A binder for this site on the probable 4-hydroxybenzoyl CoA thioesterase from Pseudomonadota faced a mixed chemical problem: a strand edge offering backbone hydrogen bonds lay beside aromatic side chains, polar loops and a partly charged helix. Every structure, gain, loss and unchanged result described here was estimated by computation rather than measured.

Target sequence: MTQHPDSDTAREAARFVVERRVRFEDCDPAGIVFFPNYLRMLNSVVEDWLESLGYPWTELVSVRRMGTPTAQLDTRFLAPSVFGETLRWELSIEKLGNASLVLNHLASGKDKPRLSARQVIVATSLDNHKSIAWPDDVRGAIARFMENRDA

Starting 88-residue minibinder: GDDDDATLVLERLDDDDDGYYKYTVTYRDREGNESRILDAEFKKGASDAALFDGLYEIVRLLEQKGISSSSITSVRIRASSFSSSSSS

Predicted complex (target, then binder):
Amino acid sequence: MTQHPDSDTAREAARFVVERRVRFEDCDPAGIVFFPNYLRMLNSVVEDWLESLGYPWTELVSVRRMGTPTAQLDTRFLAPSVFGETLRWELSIEKLGNASLVLNHLASGKDKPRLSARQVIVATSLDNHKSIAWPDDVRGAIARFMENRDA
Amino acid sequence: GDDDDATLVLERLDDDDDGYYKYTVTYRDREGNESRILDAEFKKGASDAALFDGLYEIVRLLEQKGISSSSITSVRIRASSFSSSSSS
């Protein structure tokens, strides 16, 4: 008879963490990140995350014929980032739906938040641009990421 | 309305369907001014590259009108249903 746990300790979120150097091309003439370039970095973090699960974009696009367009994005620009800084990007999954995924993003420099964002993406067929259920193996990999907490 | 200067229209390439996702995009600056673009269209694709390239165009238009991109404190993007009227 296994003992029933009394607490919900499975609630801490697993995080995928990468770094991005702020390059001169990311910045406006004042040397501050031009805000759409944060969002290009954010997109690259999502692609790197999927690759870390075993699903590079070449497989998703060319073999699975699927994409993950954004349905919602709420971004707050909390402090400027300057040319030459390194941004630490953290990605976590808030919710895994049948065809959707809710992600949270935080970008920090020198322990100070620069950007926070909440994003909803939708698994979508590239053949007809309609939403599709996550393929079972992709869904399983996302669920395993959420459960592992990456100690 | 008179939103012609904030409307982003990506070039369509040889298709017979609309080929675009429609979005409402809201910008807010630190002075509390809000700009909203209804039914912004971004070409469908595997990733959000077209969406983010479209945001470049919107920002360039705002800066041409004297609104600095460095003053923007939040961006909210919502996909709307295709062909539905805006109701935000």
């Amino acid at each position: 008879m296994t003992q029933h746990p009394d607490s919900d300790t499975a609630r801490e979120a697993a995080r995928f963490v990468v770094e991005r150097r702020v390059r001169f091309e990311d910045c406006d003439p004042a040397g501050i990140v031009f805000f759409p370039n944060y969002l290009r970095m954010l997109n690259s973090v999502v692609e790197d995350w999927l690759e870390s699960l075993g699903y590079p974009w070449t497989e998703l696009v060319s073999v699975r014929r699927m994409g993950t367009p954004t349905a919602q994005l709420d971004t707050r620009f909390l402090a400027p980032s300057v040319f030459g800084e390194t941004l630490r990007w953290e990605l976590s999954i808030e919710k895994l739906g049948n065809a959707s995924l809710v992600l949270n993003h935080l970008a920090s420099g020198k322990d100070k938040p620069r950007l926070s964002a909440r994003q909803v993406i939708v698994a979508t067929s590239l053949d007809n641009h309609k939403s599709i259920a996550w393929p079972d193996d992709v869904r399983g990999a996302i669920a395993r990421f959420m459960e592992n907490r990456d100690a | 309305g008179d939103d012609d200067d904030a409307t982003l229209v990506l070039e369509r390439l040889d298709d017979d369907d609309d080929g675009y996702y429609k979005y409402t995009v809201t910008y807010r600056d630190r002075e509390g001014n809000e700009s909203r673009i209804l039914d912004a269209e971004f070409k469908k694709g595997a990733s959000d590259a077209a969406l983010f390239d479209g945001l470049y165009e919107i920002v360039r238009l705002l800066e041409q009108k004297g609104i600095s991109s460095s003053s923007i404190t939040s961006v909210r993007i919502r996909a709307s249903s295709f062909s539905s009227s805006s109701s935000s």

Mutant 1 carried Y to I at position 23 and G to A at position 45. The predicted verdict was an equivalent binder. Binder Y23 lost its hydrogen bond to the target T70 backbone and the pose shifted, with new packing on target F35 and R40 perhaps compensating. The starting design remained the current lead.

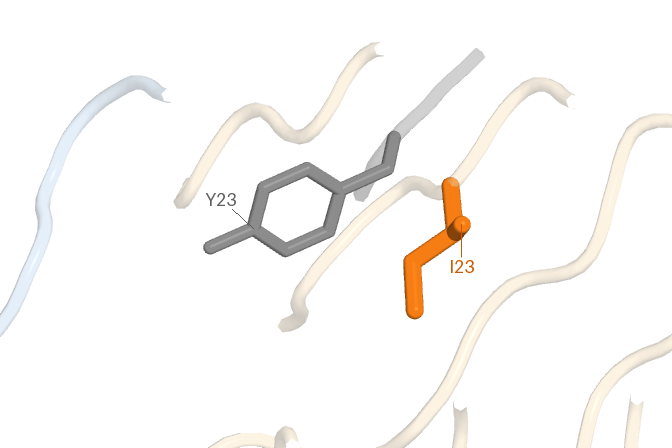
Y to I at position 23 (old side chain gray, new orange), with the old binder overlaid on the new pose and no target residue, otherwise blue, close enough to draw. The close-ups each come from a single predicted structure, whose polar contacts are dashed; some don't hold up in repeat predictions, and the text doesn't count them.

Modeling suggested that, with Y to E at position 27, F to Y at 52, L to M at 55 and I to S at 77, the binder lost much of its affinity. Binder F52 and I77 had both rested against target L73, so added polarity may have spoiled that nonpolar contact. The mutant could not be placed reliably, leaving the cause uncertain.

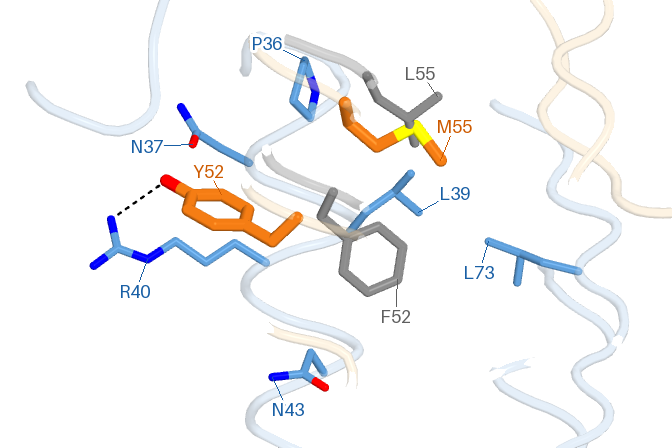
F to Y at 52 and L to M at 55, with target P36, L39 and L73.

L to D at position 51 amounted to a predicted gain for binding. The leucine had only grazed target T70, and the aspartate made no lasting contact, so the benefit was probably indirect. Binder D5 gained a salt bridge to target R76, and binder R12 and S74 bonded to the target backbone at T70 and T75, while binder Y23 and R78 lost contacts. This mutant became the current lead.

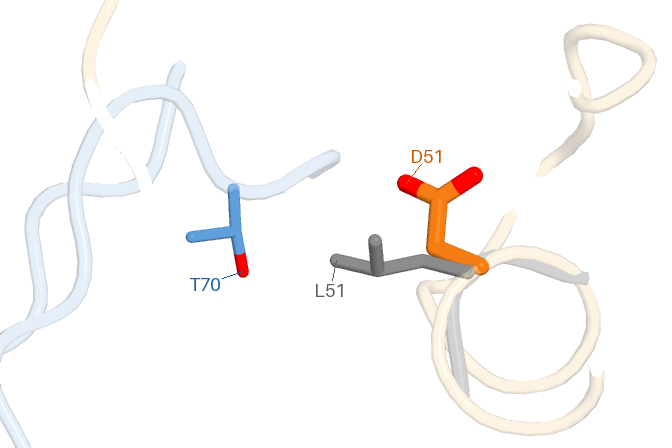
L to D at 51, with target T70.

Placed in the current lead, D to Q at position 17, Y to W at 21, F to Q at 52 and L to V at 55 shifted predicted binding unfavorably. Binder D17 lost its salt bridge to target K130. Binder Q52 bonded to the target L39 backbone but no longer packed against L73, and binder V55 fell short of L39. Any of these losses may have contributed.

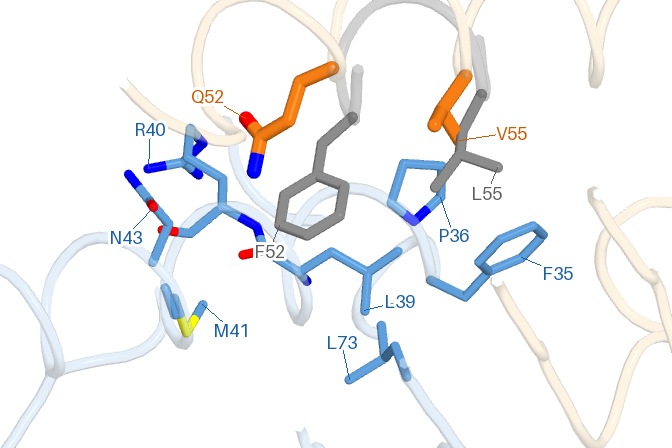
F to Q at 52 and L to V at 55, with target P36, L39, R40 and L73.

Mutant 5 combined Y to F at position 21, A to F at 46, A to Q at 49 and I to F at 72. The computed verdict was an impaired binder. Binder A46 had nestled against target V61 and L126 and paired backbones with T68. Phenylalanine kept none of this, suggesting that it was too bulky there.

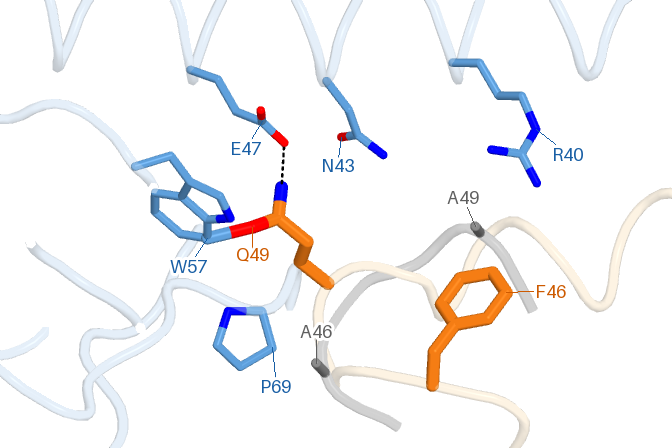
A to F at 46 and A to Q at 49, with target N43, W57 and P69 and the old binder overlaid on the new pose.

Modeling indicated a large loss of affinity upon R to I at position 12, A to F at 46, D to S at 48 and F to L at 52. Binder R12 and D48 surrendered their hydrogen bonds to target T70, binder F46 again found no stable partner, and binder L52 missed target L73. Several anchors apparently failed together.

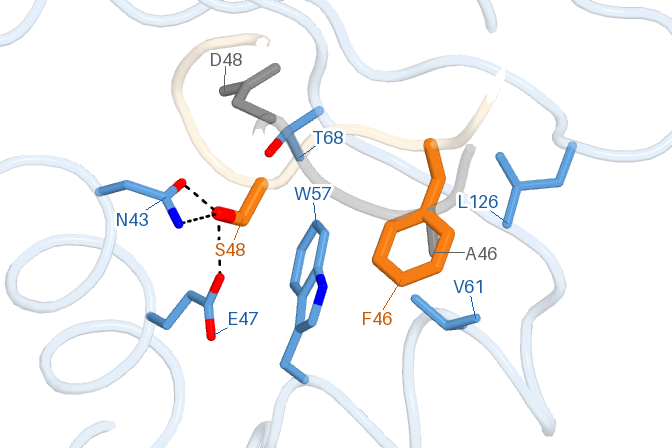
D to S at 48 and A to F at 46, with target N43, V61 and T68 and the old binder overlaid on the new pose.

R to Y at position 76 with I to Q at 77 read as a loss for predicted binding. Binder Y76 still lay against target D74. Binder Q77 kept its backbone pairing with target L73 but lost the side-chain packing, hinting that pairing alone was insufficient.

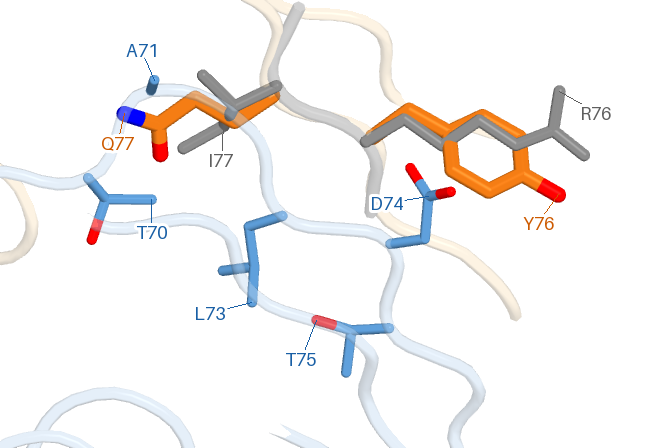
I to Q at 77 and R to Y at 76, with target L73 and D74.

Introduced together, D to E at position 5 and Y to A at 56 left predicted binding about where it was. The salt bridge to target R76 disappeared, as did the tyrosine's contacts with target F34, N37 and R40, although alanine still met P36. These interactions seemed dispensable, but the swaps were not kept.

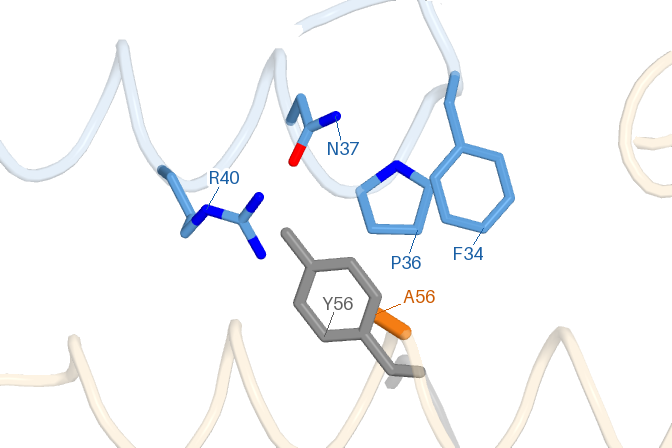
Y to A at 56, with target F34, P36, N37 and R40.

For D to L at position 17 with I to H at 72, the predicted verdict was a severely impaired binder in a different pose. Binder L17 could not replace the salt bridge to target K130, and the more polar binder H72 left target F35. Their separate effects were unresolved.

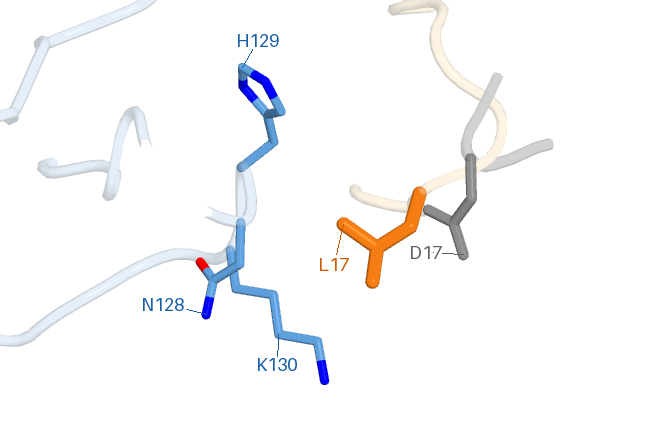
D to L at 17, with target N128, H129 and K130.

According to the models, K to L at position 44, T to I at 73, R to I at 76 and I to F at 77 sharply reduced affinity. Binder L44 lost touch with target H129, and binder F77 leaned on target T70 instead of L73. Backbone pairing survived but the pose moved, possibly to accommodate the larger ring.

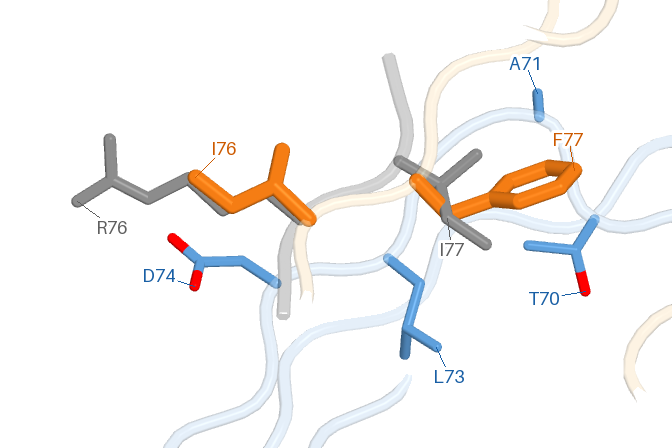
I to F at 77 and R to I at 76, with target T70, L73 and D74.

A to S at position 79 was a non-event for computed binding. The backbone hydrogen bond to target A71 gave way to a glancing contact, suggesting that this end of the binder strand tolerated loosening. The current lead kept alanine.

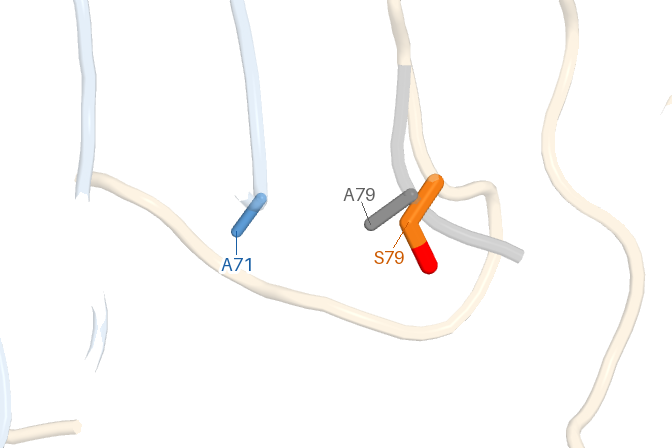
A to S at 79, with target A71.

Added to the current lead, S to N at position 47, Y to A at 56, V to A at 59 and S to A at 85 shifted predicted binding favorably. Binder N47 retained serine's packing on target W57, and its longer amide added hydrogen bonds to target N43 and E47, a plausible but unisolated source of the gain. Binder A56 and A59 still touched the patch around target F34, whereas binder A85 made no lasting contact. All four swaps were carried forward.

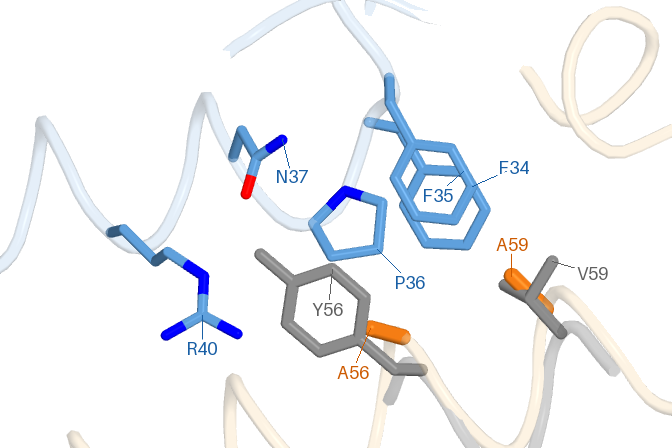
Y to A at 56 and V to A at 59, with target F34, F35 and P36.

Mutant 13 carried G to D at position 45 and A to K at 49. The predicted verdict was an improved binder, and it became the current lead. Like their predecessors, both residues only brushed the target, near its L126 and N43 respectively. The contacts did not explain the gain.

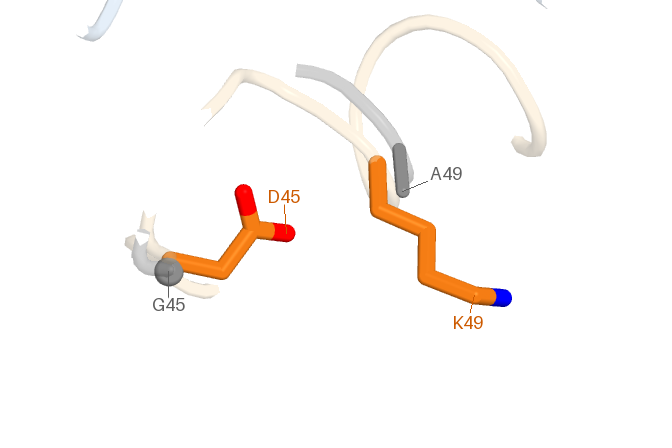
G to D at 45 and A to K at 49, with no target residue close enough to draw.

Modeling pointed to a steep fall in affinity after N to S at position 47, K to S at 49, I to V at 72 and V to A at 75. Binder S47 lacked the hydrogen bonds to target N43 and E47. Binder A75 kept its backbone pairing but no longer reached target F35, which binder V72 still touched. Shortening at 47 and 75 was a plausible cause.

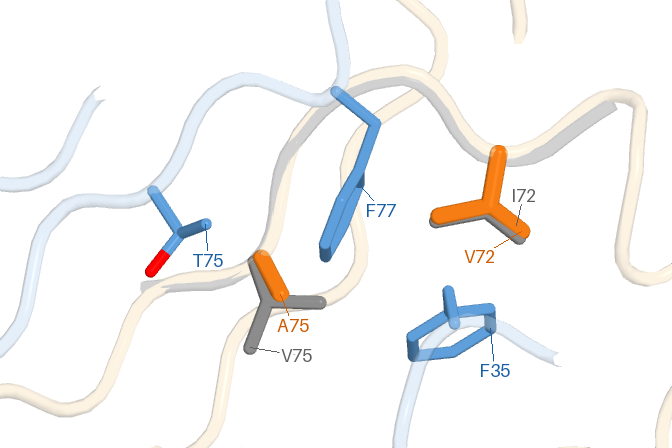
V to A at 75 and I to V at 72, with target F35, T75 and F77.

S to A at position 69 counted as neutral for predicted binding and was not adopted. Both residues sat against target F34 and F35, so the hydroxyl apparently added little beside these rings.

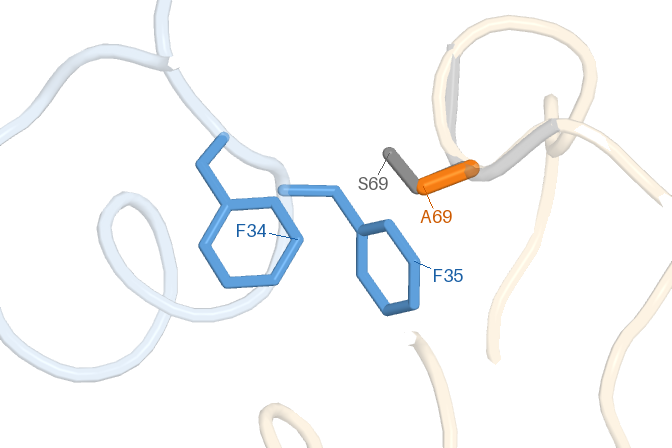
S to A at 69, with target F34 and F35.

In the current lead, D to G at position 48 moved predicted binding unfavorably. Binder D48 had packed against target P69 and T70 and hydrogen-bonded to both the backbone and side chain of T70. Glycine did none of this, supporting a direct role for the carboxylate, although added loop flexibility may also have mattered.

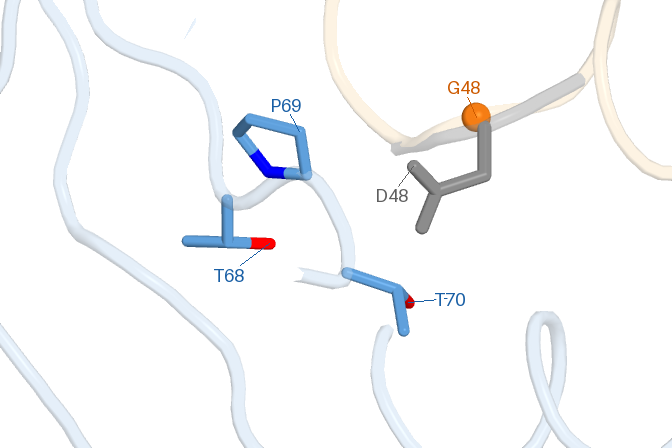
D to G at 48, with target T68, P69 and T70.

Mutant 17 paired D to G at position 48 with I to V at 72. The computed verdict was an impaired binder. The same contacts with target P69 and T70 vanished while binder V72 stayed on target F35, so the glycine probably accounted for most of the loss.

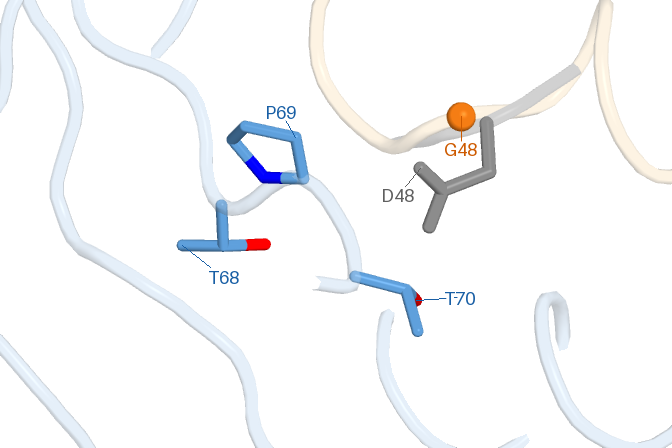
D to G at 48 in the double mutant, with target T68, P69 and T70.

The best design overall was mutant 13, predicted to bind far better than the start, with a confidently modeled interface. Its accumulated swaps gave it D45, N47, K49, D51, A56, A59 and A85.

Final sequence: GDDDDATLVLERLDDDDDGYYKYTVTYRDREGNESRILDAEFKKDANDKADFDGLAEIARLLEQKGISSSSITSVRIRASSFSSASSS

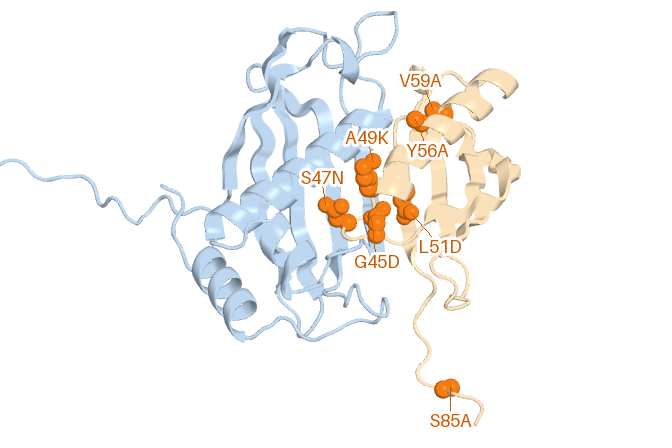
The final complex, with the target pale blue, the binder pale orange and side chains that differ from the start as orange spheres.

The predictions favored a binder loop with a small alanine at 46 against target T68, asparagine at 47 toward target N43 and E47, and aspartate at 48 on target T70. They also favored nonpolar cover from binder F52 and I77 on target L73, and from binder I72 and V75 on target F35, alongside backbone pairing with the target strand. Binder D51 and the D45 and K49 pair helped without firm contacts, while positions 56, 59 and 69 tolerated alanine. Glycine at binder position 48 was disfavored on its own. The other things to avoid in the binder were inferred from combined swaps: bulk at 46, replacement of D17 or F52, histidine at 72, truncation at 75, and polar or aromatic side chains at 77.